# A helical minibinder against a phage tail assembly protein

The surface covered by the binder is mostly helical, with hydrophobic and small polar side chains bordered by glutamates and arginines. It belongs to a phage tail assembly protein from Ralstonia pickettii, possibly a single domain of it. No binding was measured here, and every structure and effect is a computed prediction.

Target sequence: MAKILNLDKLSSNDERELNIGGNAYPVKPMSVEDFIETTLTAERLEGEKSIAKQIQATVKLIKRSVPTIDEQTLLQLSLEQLRAVTAFVRGEDPADIVEEREAGSGN

Starting binder, a three-helix design of 63 residues: MTRRERRALVEELAERYRDNPFVQDFLYLLLDQADNNPGAAPIVDAILDRWEARADRRDRAAQ

Structure prediction before any mutation:
Amino acid sequence: MAKILNLDKLSSNDERELNIGGNAYPVKPMSVEDFIETTLTAERLEGEKSIAKQIQATVKLIKRSVPTIDEQTLLQLSLEQLRAVTAFVRGEDPADIVEEREAGSGN
Amino acid sequence: MTRRERRALVEELAERYRDNPFVQDFLYLLLDQADNNPGAAPIVDAILDRWEARADRRDRAAQ
């Protein structure tokens, strides 16, 4: 009897979409390669004090998960919005993201 | 570690990295991975242990 593992049926494949200014951008699931790159980037930036360099790294990682989005679209977001996109790309529920950002803003 | 302990460690580490939003976001990524994929929890916990050690070294260097 054949034993078959069908990877296409695993639930890790989700259907997420990022909506910015009325445009929709599909979000890819995070691959092992993406997780490795994110981990290495975090280790490299652990002592980094430049917010600009942290933002540039964030934008590059977002584009790995959202390949149809251009850098300019991301750079026009507020910092709060950019961090919300990062959380969404990682798989966090949109309702939780909005709630956390509203609570964290204190108002 | 338990799920509750993991969350507490991530929250503690994120506080120690208040000046580095990229690292904070990465630490919450680790928490999300363990919550959404329980089989990954031992790997996540090993990474978190390494980051606790990094944070300790960082704090000593800032002394």
């Amino acid at each position: 009897m054949a034993k078959i593992l069908n990877l296409d049926k695993l639930s890790s494949n989700d259907e997420r979409e990022l909506n910015i200014g009325g445009n929709a951008y599909p979000v890819k699931p995070m691959s092992v390669e993406d997780f490795i790159e994110t981990t290495l980037t975090a280790e490299r930036l652990e002592g980094e004090k430049s917010i600009a360099k942290q933002i540039q790294a964030t934008v590059k990682l977002i584009k790995r998960s959202v390949p149809t989005i251009d850098e300019q679209t991301l750079l026009q977001l507020s910092l709060e919005q950019l961090r919300a996109v990062t959380a969404f790309v990682r798989g966090e529920d949109p309702a939780d993201i909005v709630e956390e950002r509203e609570a964290g803003s204190g108002n | 570690m338990t799920r509750r302990e993991r969350r507490a460690l991530v929250e503690e580490l994120a506080e120690r990295y208040r000046d580095n939003p990229f690292v904070q976001d990465f630490l919450y990524l680790l928490l999300d991975q363990a919550d959404n994929n329980p089989g990954a929890a031992p790997i996540v916990d090993a990474i978190l242990d390494r980051w606790e050690a990094r944070a300790d070294r960082r704090d000593r260097a800032a002394q």

At the outset, the binder's second helix laid Phe22, Phe26, Leu29 and Leu30 along the target. Its third helix contributed Ile47 and Trp51, while Tyr17 and Asn20 made hydrogen bonds around the target's Glu46. All changes below are in the binder, and each variant was compared with its parent, the best design up to that point.

## Asp32→Asn/Asn37→His

Predicted affinity rose with Asp32→Asn/Asn37→His, and this variant became the parent. Asp32, in the second helix, had grazed the target's Arg90 and Glu92, and asparagine did likewise while also brushing Gly91. Loop position 37 made no lasting contact either way. Removing a negative charge near Glu92 may have helped, although neither change was tested alone.

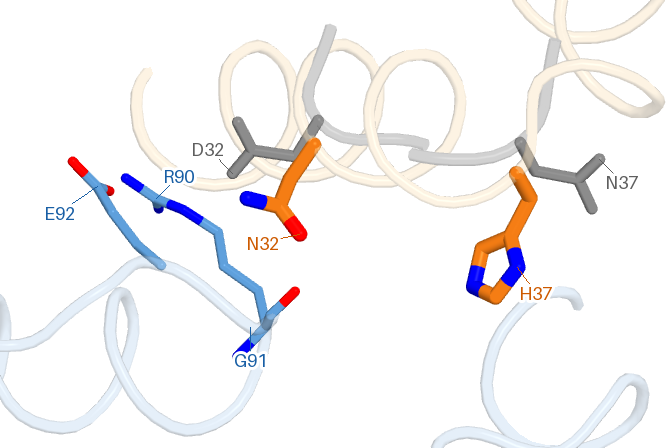
Asp32→Asn/Asn37→His near target Arg90, Gly91 and Glu92, with old side chains gray, new ones orange and target residues blue. Dashes in these pictures mark polar contacts in a single prediction; the text counts only contacts that most of the models share.

## Arg18→Asp/Asp25→Asn

Arg18→Asp/Asp25→Asn left predicted affinity about level, so the parent stayed. Loop position 18 did not engage the target. Asp25, in the second helix, had formed salt bridges with the target's Arg83 and Arg90. Asparagine gave these up but still lay against Thr86 and hydrogen-bonded to Arg90, which may have sufficed. The binder's Gln24 also lost its hydrogen bond to Arg83.

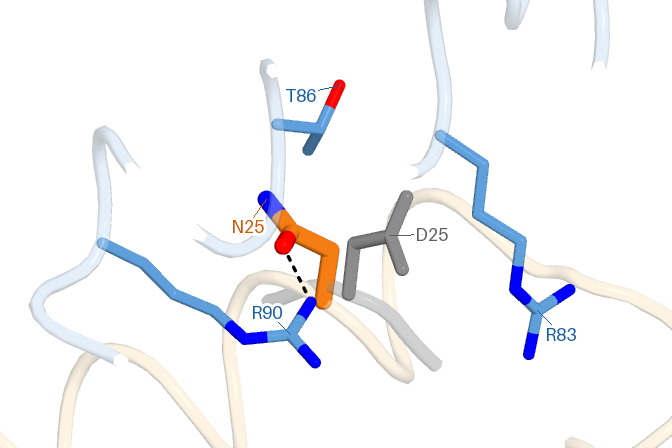
Asp25→Asn with target Arg83, Thr86 and Arg90.

## Tyr17→Gly/Ile47→His

The predicted effect of Tyr17→Gly/Ile47→His was strongly negative, and no reliable complex emerged. Tyr17, in the first helix, had rested on the target's Glu46 and hydrogen-bonded to it, while Ile47, in the third, had met the target's Phe35. Glycine has no side chain to offer and histidine is polar for a hydrophobic contact, so either could have been responsible.

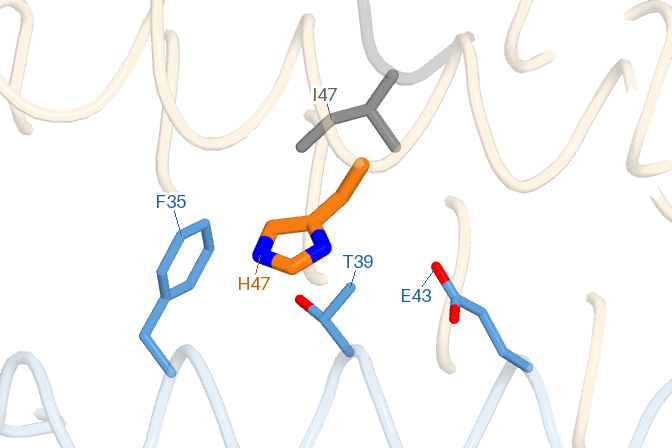
Ile47→His with target Phe35, Thr39 and Glu43.

## Phe22→Glu/Leu29→Ser

With Phe22→Glu/Leu29→Ser, predicted affinity fell steeply and the binder's placement became uncertain. Phe22 had sat among the target's Thr41, Ala42, Leu45, Gln54, Ala57, Thr58 and Leu61, a largely nonpolar pocket that would presumably suit a carboxylate poorly. Leu29 had covered the target's Met30, Phe35 and Arg90, a span that the small, polar serine was unlikely to match.

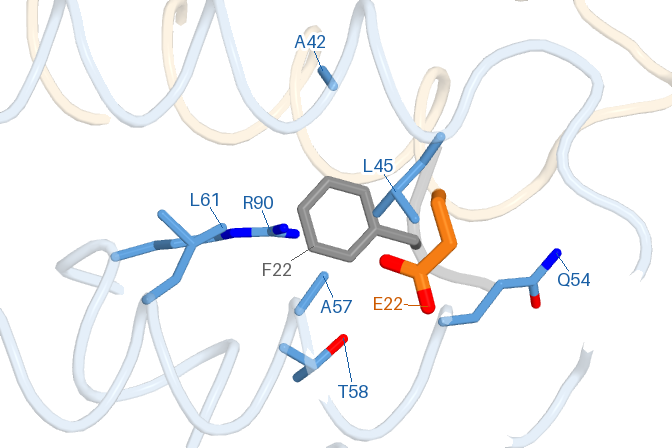
Phe22→Glu among target Ala42, Leu45, Gln54, Ala57, Thr58, Leu61 and Arg90.

## Asn36→His/Arg58→Lys

Asn36→His/Arg58→Lys made little difference to predicted affinity and was not kept. Before and after, position 36 only skimmed the target's Gly91, and position 58 its Glu46. Elsewhere, the binder's Phe22 gained a backbone hydrogen bond to target Gln54, and Leu29 slipped off target Phe35. Such tolerance fitted two positions on the rim.

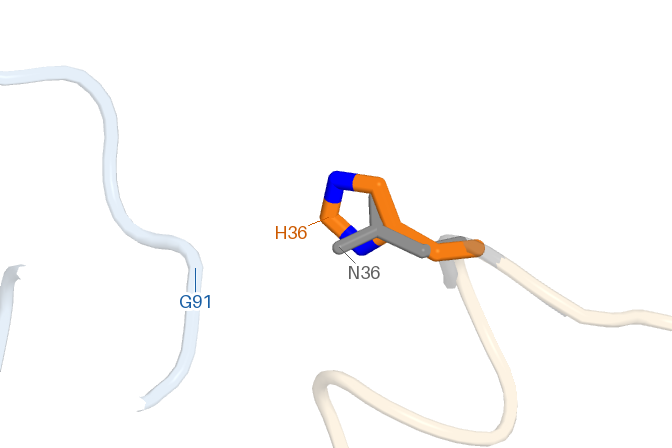
Asn36→His beside target Gly91.

## Asp19→Asn/Asn20→His

A large fall in predicted affinity followed Asp19→Asn/Asn20→His, with no trustworthy binding mode. Both residues lay in the loop before the second helix. Asp19 had hardly reached the target's Gln54, whereas Asn20 had hydrogen-bonded to the backbone of its Leu45 and Glu46. Backbone bonds demand precise geometry, making the bulkier His20 the likelier cause, though this was not isolated.

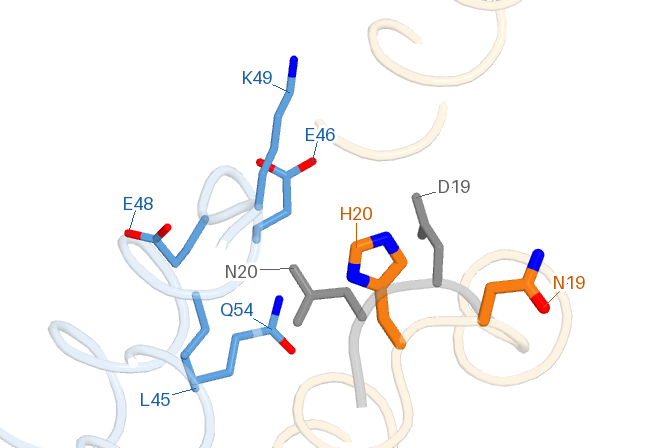
Asp19→Asn/Asn20→His near target Leu45, Glu46, Glu48, Lys49 and Gln54.

## Asn36→Arg/Arg54→His

For Asn36→Arg/Arg54→His the predicted effect was positive, and both changes were carried forward. Arg36 kept a faint contact with the target's Gly91 and added one with Asp14. In the third helix, Arg54 had leaned on target Glu43 and formed a salt bridge with Glu46. Histidine rested against both and hydrogen-bonded to Glu43, which also gained a salt bridge from the binder's Arg50. This rearrangement may have suited the acidic patch, but Arg36 could equally have contributed.

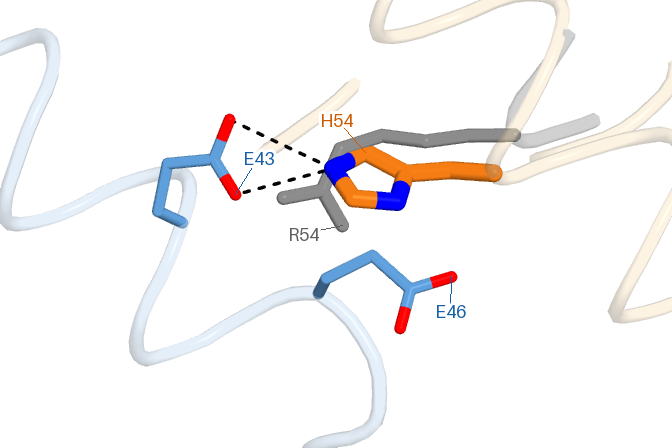
Arg54→His with target Glu43 and Glu46.

## Asp25→Ser/Leu30→Asp

Asp25→Ser/Leu30→Asp sent predicted affinity sharply down and left the complex poorly defined. Serine was probably too short to replace Asp25 between the target's Arg83 and Arg90. The binder's Leu30 had lain against target Phe35, where aspartate would put a charge beside an aromatic ring. Since position 25 had already tolerated losing its charge, Asp30 was the stronger suspect.

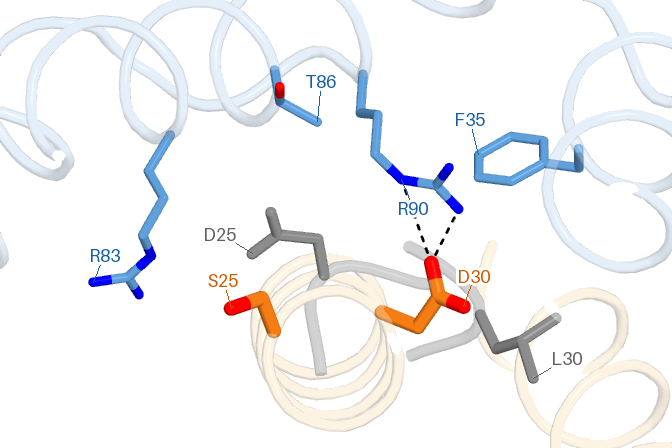
Asp25→Ser/Leu30→Asp with target Phe35, Arg83, Thr86 and Arg90.

## Gln33→Glu/His54→Arg

Predicted affinity dropped heavily with Gln33→Glu/His54→Arg. Gln33 had lightly touched the target's Met30 and Phe35, and glutamate pressed against Phe35, plausibly an unfavorable place for a charge. Arg54 traded histidine's contacts with target Glu43 and Glu46 for a hydrogen bond to the Glu43 backbone. The binder also lost the salt bridge from Arg50 to Glu43 and the contact between Phe22 and target Gln54.

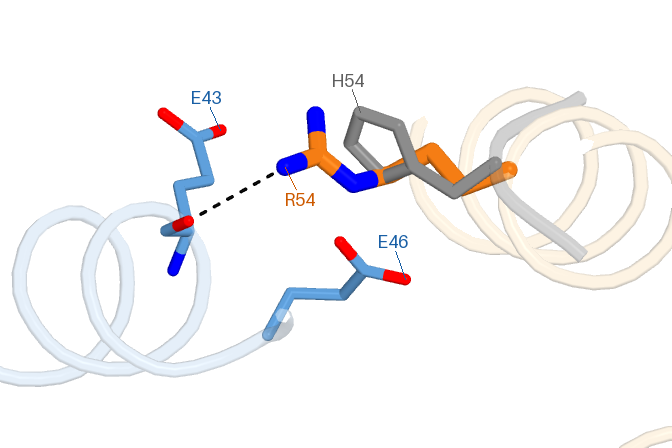
His54→Arg beside target Glu43 and Glu46.

## Leu29→Tyr/Arg50→Met

Leu29→Tyr/Arg50→Met had a large negative predicted effect. Tyrosine kept leucine's partners on the target, Met30, Phe35 and Arg90, and added Thr38. However, the binder's Asp25 lost its hold on target Thr86 and Arg90, suggesting that the larger ring disturbed the fit. Methionine could not reproduce Arg50's salt bridge and scarcely reached target Glu43.

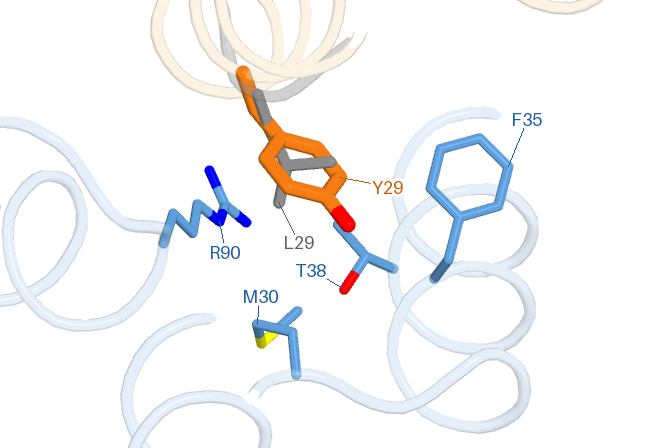
Leu29→Tyr with target Met30, Phe35, Thr38 and Arg90.

## Leu29→Met/Trp51→Asp

Under Leu29→Met/Trp51→Asp, predicted affinity fell a long way, and the binder could not be placed with confidence. Methionine was a mild substitute for the leucine facing target Met30, Phe35 and Arg90. Trp51, however, had spread over the target's Ala42, Glu43 and Glu46. Replacing that broad ring with a small acid beside two glutamates probably did most of the harm.

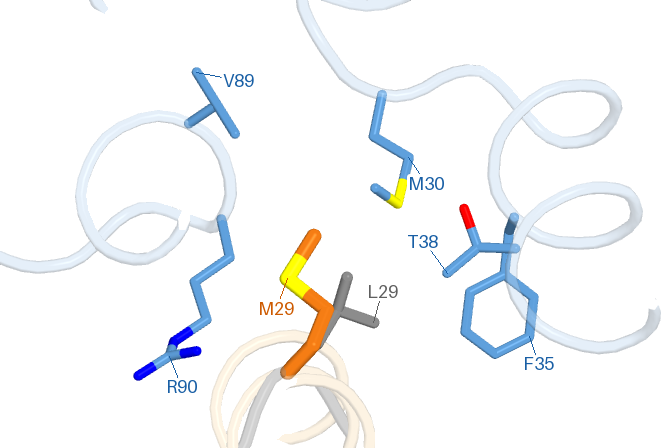
Leu29→Met, with the variant laid onto the parent's pose, near target Met30, Phe35, Thr38, Val89 and Arg90.

## Phe22→Glu/Leu29→Glu

The predicted effect of Phe22→Glu/Leu29→Glu was severely negative, again without a dependable complex. Glu29 might in principle have paired with the target's Arg90, but it would also have faced Met30 and Phe35, and Glu22 would have entered the nonpolar pocket. Both variants carrying Glu22 also altered Leu29, so the two costs could not be separated.

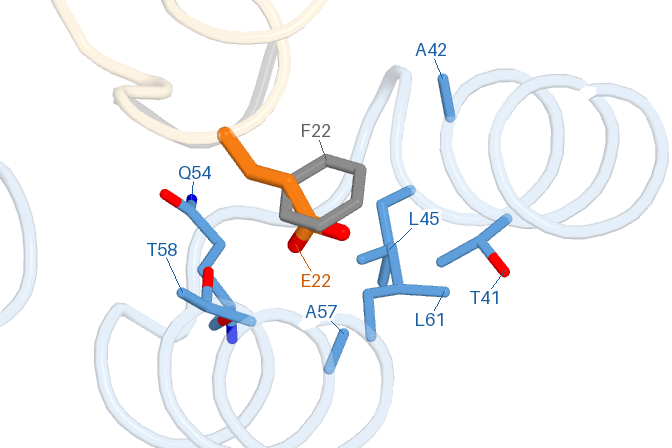
Phe22→Glu, with the variant laid onto the parent's pose, among target Thr41, Ala42, Leu45, Gln54, Ala57, Thr58 and Leu61.

## Glu12→Asp/Pro21→Ile

Glu12→Asp/Pro21→Ile raised predicted affinity and gave the next parent. Position 12, in the first helix, stayed clear of the target. At the start of the second helix, Pro21 had touched target Arg83. Isoleucine instead lay against target Gln54 and made a backbone hydrogen bond to it. The binder's Asp19 gained a backbone bond to Gln54 too, while Phe22 lost contact with it. Unlike proline, isoleucine has a backbone NH to donate, a plausible but unproven source of the gain.

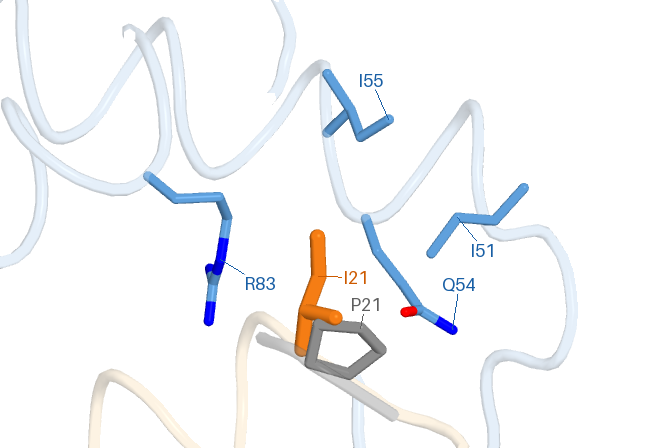
Pro21→Ile with target Ile51, Gln54, Ile55 and Arg83.

## Asp25→Asn/Phe26→Val

Predicted affinity fell with Asp25→Asn/Phe26→Val. Asn25 again exchanged the salt bridges for a hydrogen bond to target Arg90. Phe26 had covered the target's Thr38, Thr39 and Ala42, and the smaller valine missed Thr39. Further off, the binder's Leu29 left target Phe35 and His54 left Glu43. New contacts, including a salt bridge from binder Asp19 to target Lys49, apparently did not compensate.

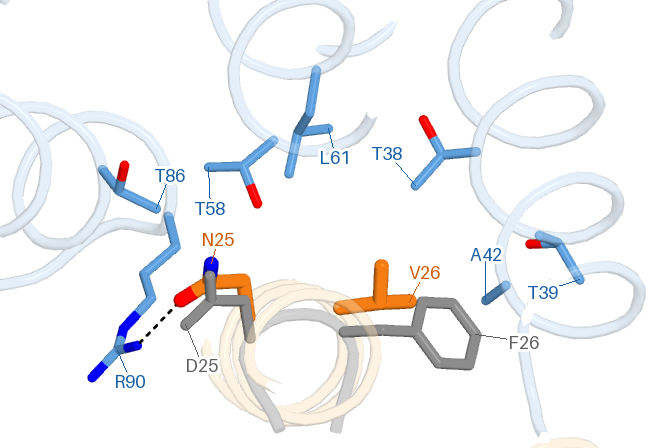
Asp25→Asn/Phe26→Val with target Thr38, Thr39, Ala42, Thr58, Leu61, Thr86 and Arg90.

## Arg4→Ala/His54→Arg

Arg4→Ala/His54→Arg was roughly neutral for predicted affinity, and the parent was retained. Position 4 lay away from the interface. Arg54 still leaned on target Glu43, but histidine's hydrogen bond and its contact with Glu46 disappeared, as did the salt bridge from the binder's Arg50. Histidine therefore seemed dispensable, which pointed to Gln33→Glu as the likelier cause of the earlier drop with Arg54.

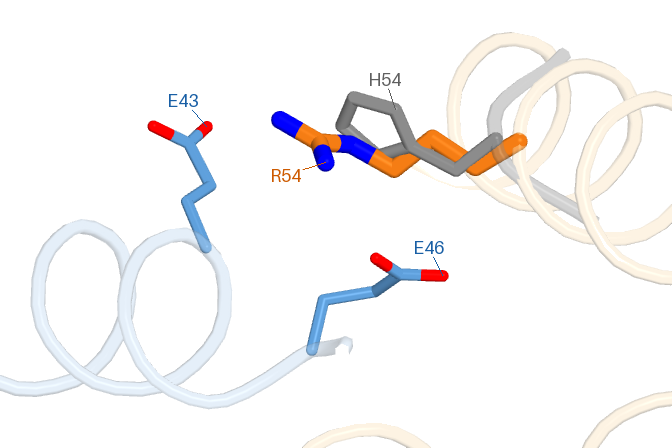
His54→Arg next to target Glu43 and Glu46.

## Phe26→Val/Asp49→Arg

The predicted effect was negative for Phe26→Val/Asp49→Arg. Position 49, in the third helix, had no stable partner on the target. Val26 once more failed to reach target Thr39, and the binder's Leu29 and His54 again came away from Phe35 and Glu43. The same pattern with a different companion change suggested that the ring at position 26 helped seat the whole binder.

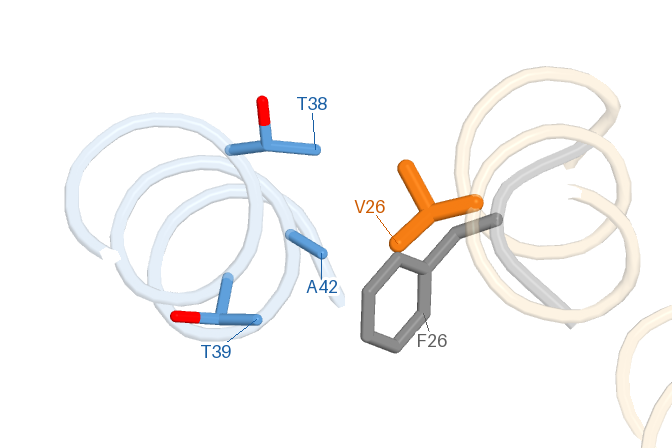
Phe26→Val with target Thr38, Thr39 and Ala42.

## Glu15→Arg/Asp25→Asn

Predicted affinity held steady with Glu15→Arg/Asp25→Asn, which was not adopted. Position 15 made no persistent contact. Asn25 lost the salt bridges but kept target Thr86 and a hydrogen bond to Arg90, while the binder's Asn32 gained a bond to the Arg90 backbone. This second neutral result suggested that a polar side chain of this size could serve without a charge.

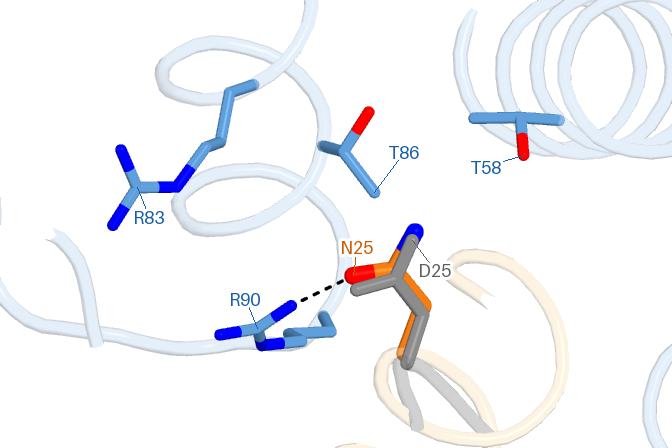
Asp25→Asn with target Thr58, Arg83, Thr86 and Arg90.

## Asn20→Gln/Leu29→Tyr

Asn20→Gln/Leu29→Tyr lowered predicted affinity. The longer glutamine preserved the hydrogen bond to the target's Leu45 backbone and the contact with Gln54, and reached Gly47, but the binder's Asp19 lost its bond to Gln54. Tyr29 gained target Thr38 and gave up Met30. As before with this tyrosine, the binder's Asp25 parted from Thr86 and Arg90, consistent with too much bulk at position 29.

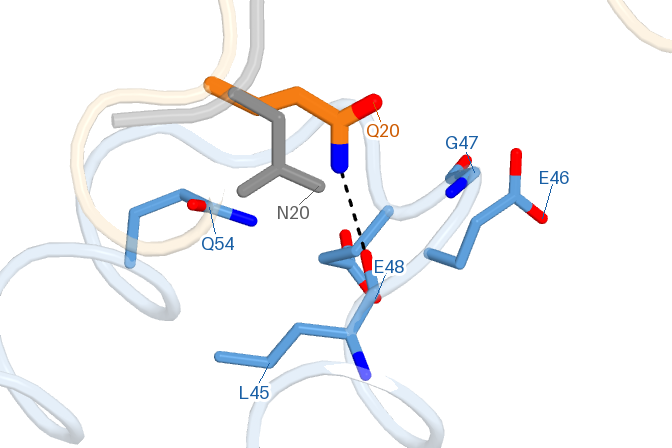
Asn20→Gln with target Leu45, Glu46, Gly47, Glu48 and Gln54.

## Tyr17→Asn/Asn20→Glu

With Tyr17→Asn/Asn20→Glu, the fall in predicted affinity was large. Asn17 lost tyrosine's grip on target Glu46 entirely. Glu20, unable to donate a side-chain hydrogen bond, left the target's Leu45 and Gln54 for the Gly47 backbone and a salt bridge with Lys49. The binder's His54 shifted its hydrogen bond from target Glu43 to Glu46. The new bonds seemingly could not replace the original anchors.

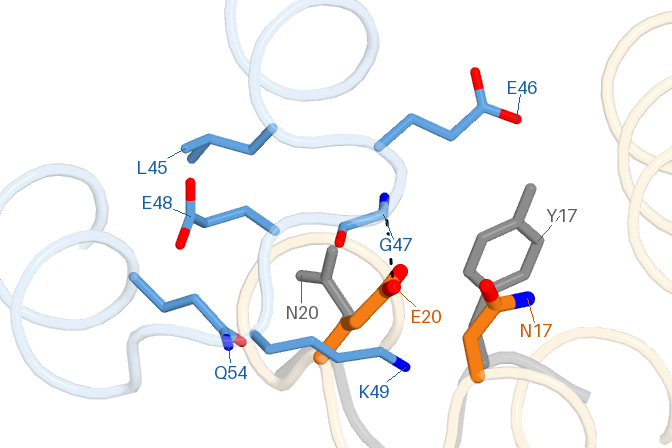
Tyr17→Asn/Asn20→Glu near target Leu45, Glu46, Gly47, Glu48, Lys49 and Gln54.

## The resulting design and the target's preferences

The best design carried Glu12→Asp/Pro21→Ile/Asp32→Asn/Asn36→Arg/Asn37→His/Arg54→His. Its predicted affinity was far above that of the starting binder, and its interface was modelled with confidence.

Final sequence: MTRRERRALVEDLAERYRDNIFVQDFLYLLLNQADRHPGAAPIVDAILDRWEAHADRRDRAAQ

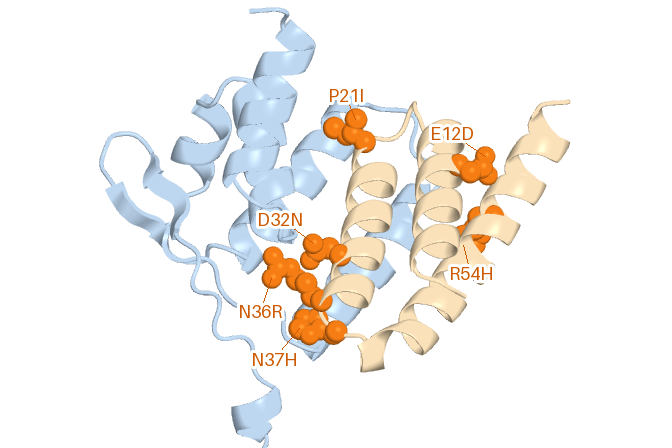
The final complex, with the target pale blue, the binder pale orange and side chains that differ from the start as orange spheres.

The predictions favored keeping the binder's hydrophobic core intact, although changes always came in pairs and individual roles remain inferences. That meant Phe22 in the pocket lined by target Leu45, Ala57 and Leu61, Phe26 over Thr38, Thr39 and Ala42, and Trp51 across Ala42, Glu43 and Glu46. Around target Phe35, they favored the aliphatic Leu29, Leu30 and Ile47, with a neutral residue at position 33.

At the edges, the preferred binder had Tyr17 on target Glu46, the short amide of Asn20 against the Leu45 backbone, and a backbone donor at position 21 for Gln54. Aspartate or asparagine served at position 25, and histidine or arginine at 54. The best model also placed the binder's Asn32 on target Gly91, and its Arg36 and Arg50 in salt bridges with Asp14 and Glu43.

The predictions disfavored acids in the hydrophobic core or against target Phe35, smaller side chains in place of the binder's aromatic anchors, and extra bulk at position 20 or a ring at 29. Every predicted gain came from changes around the rim, with the core left as it was.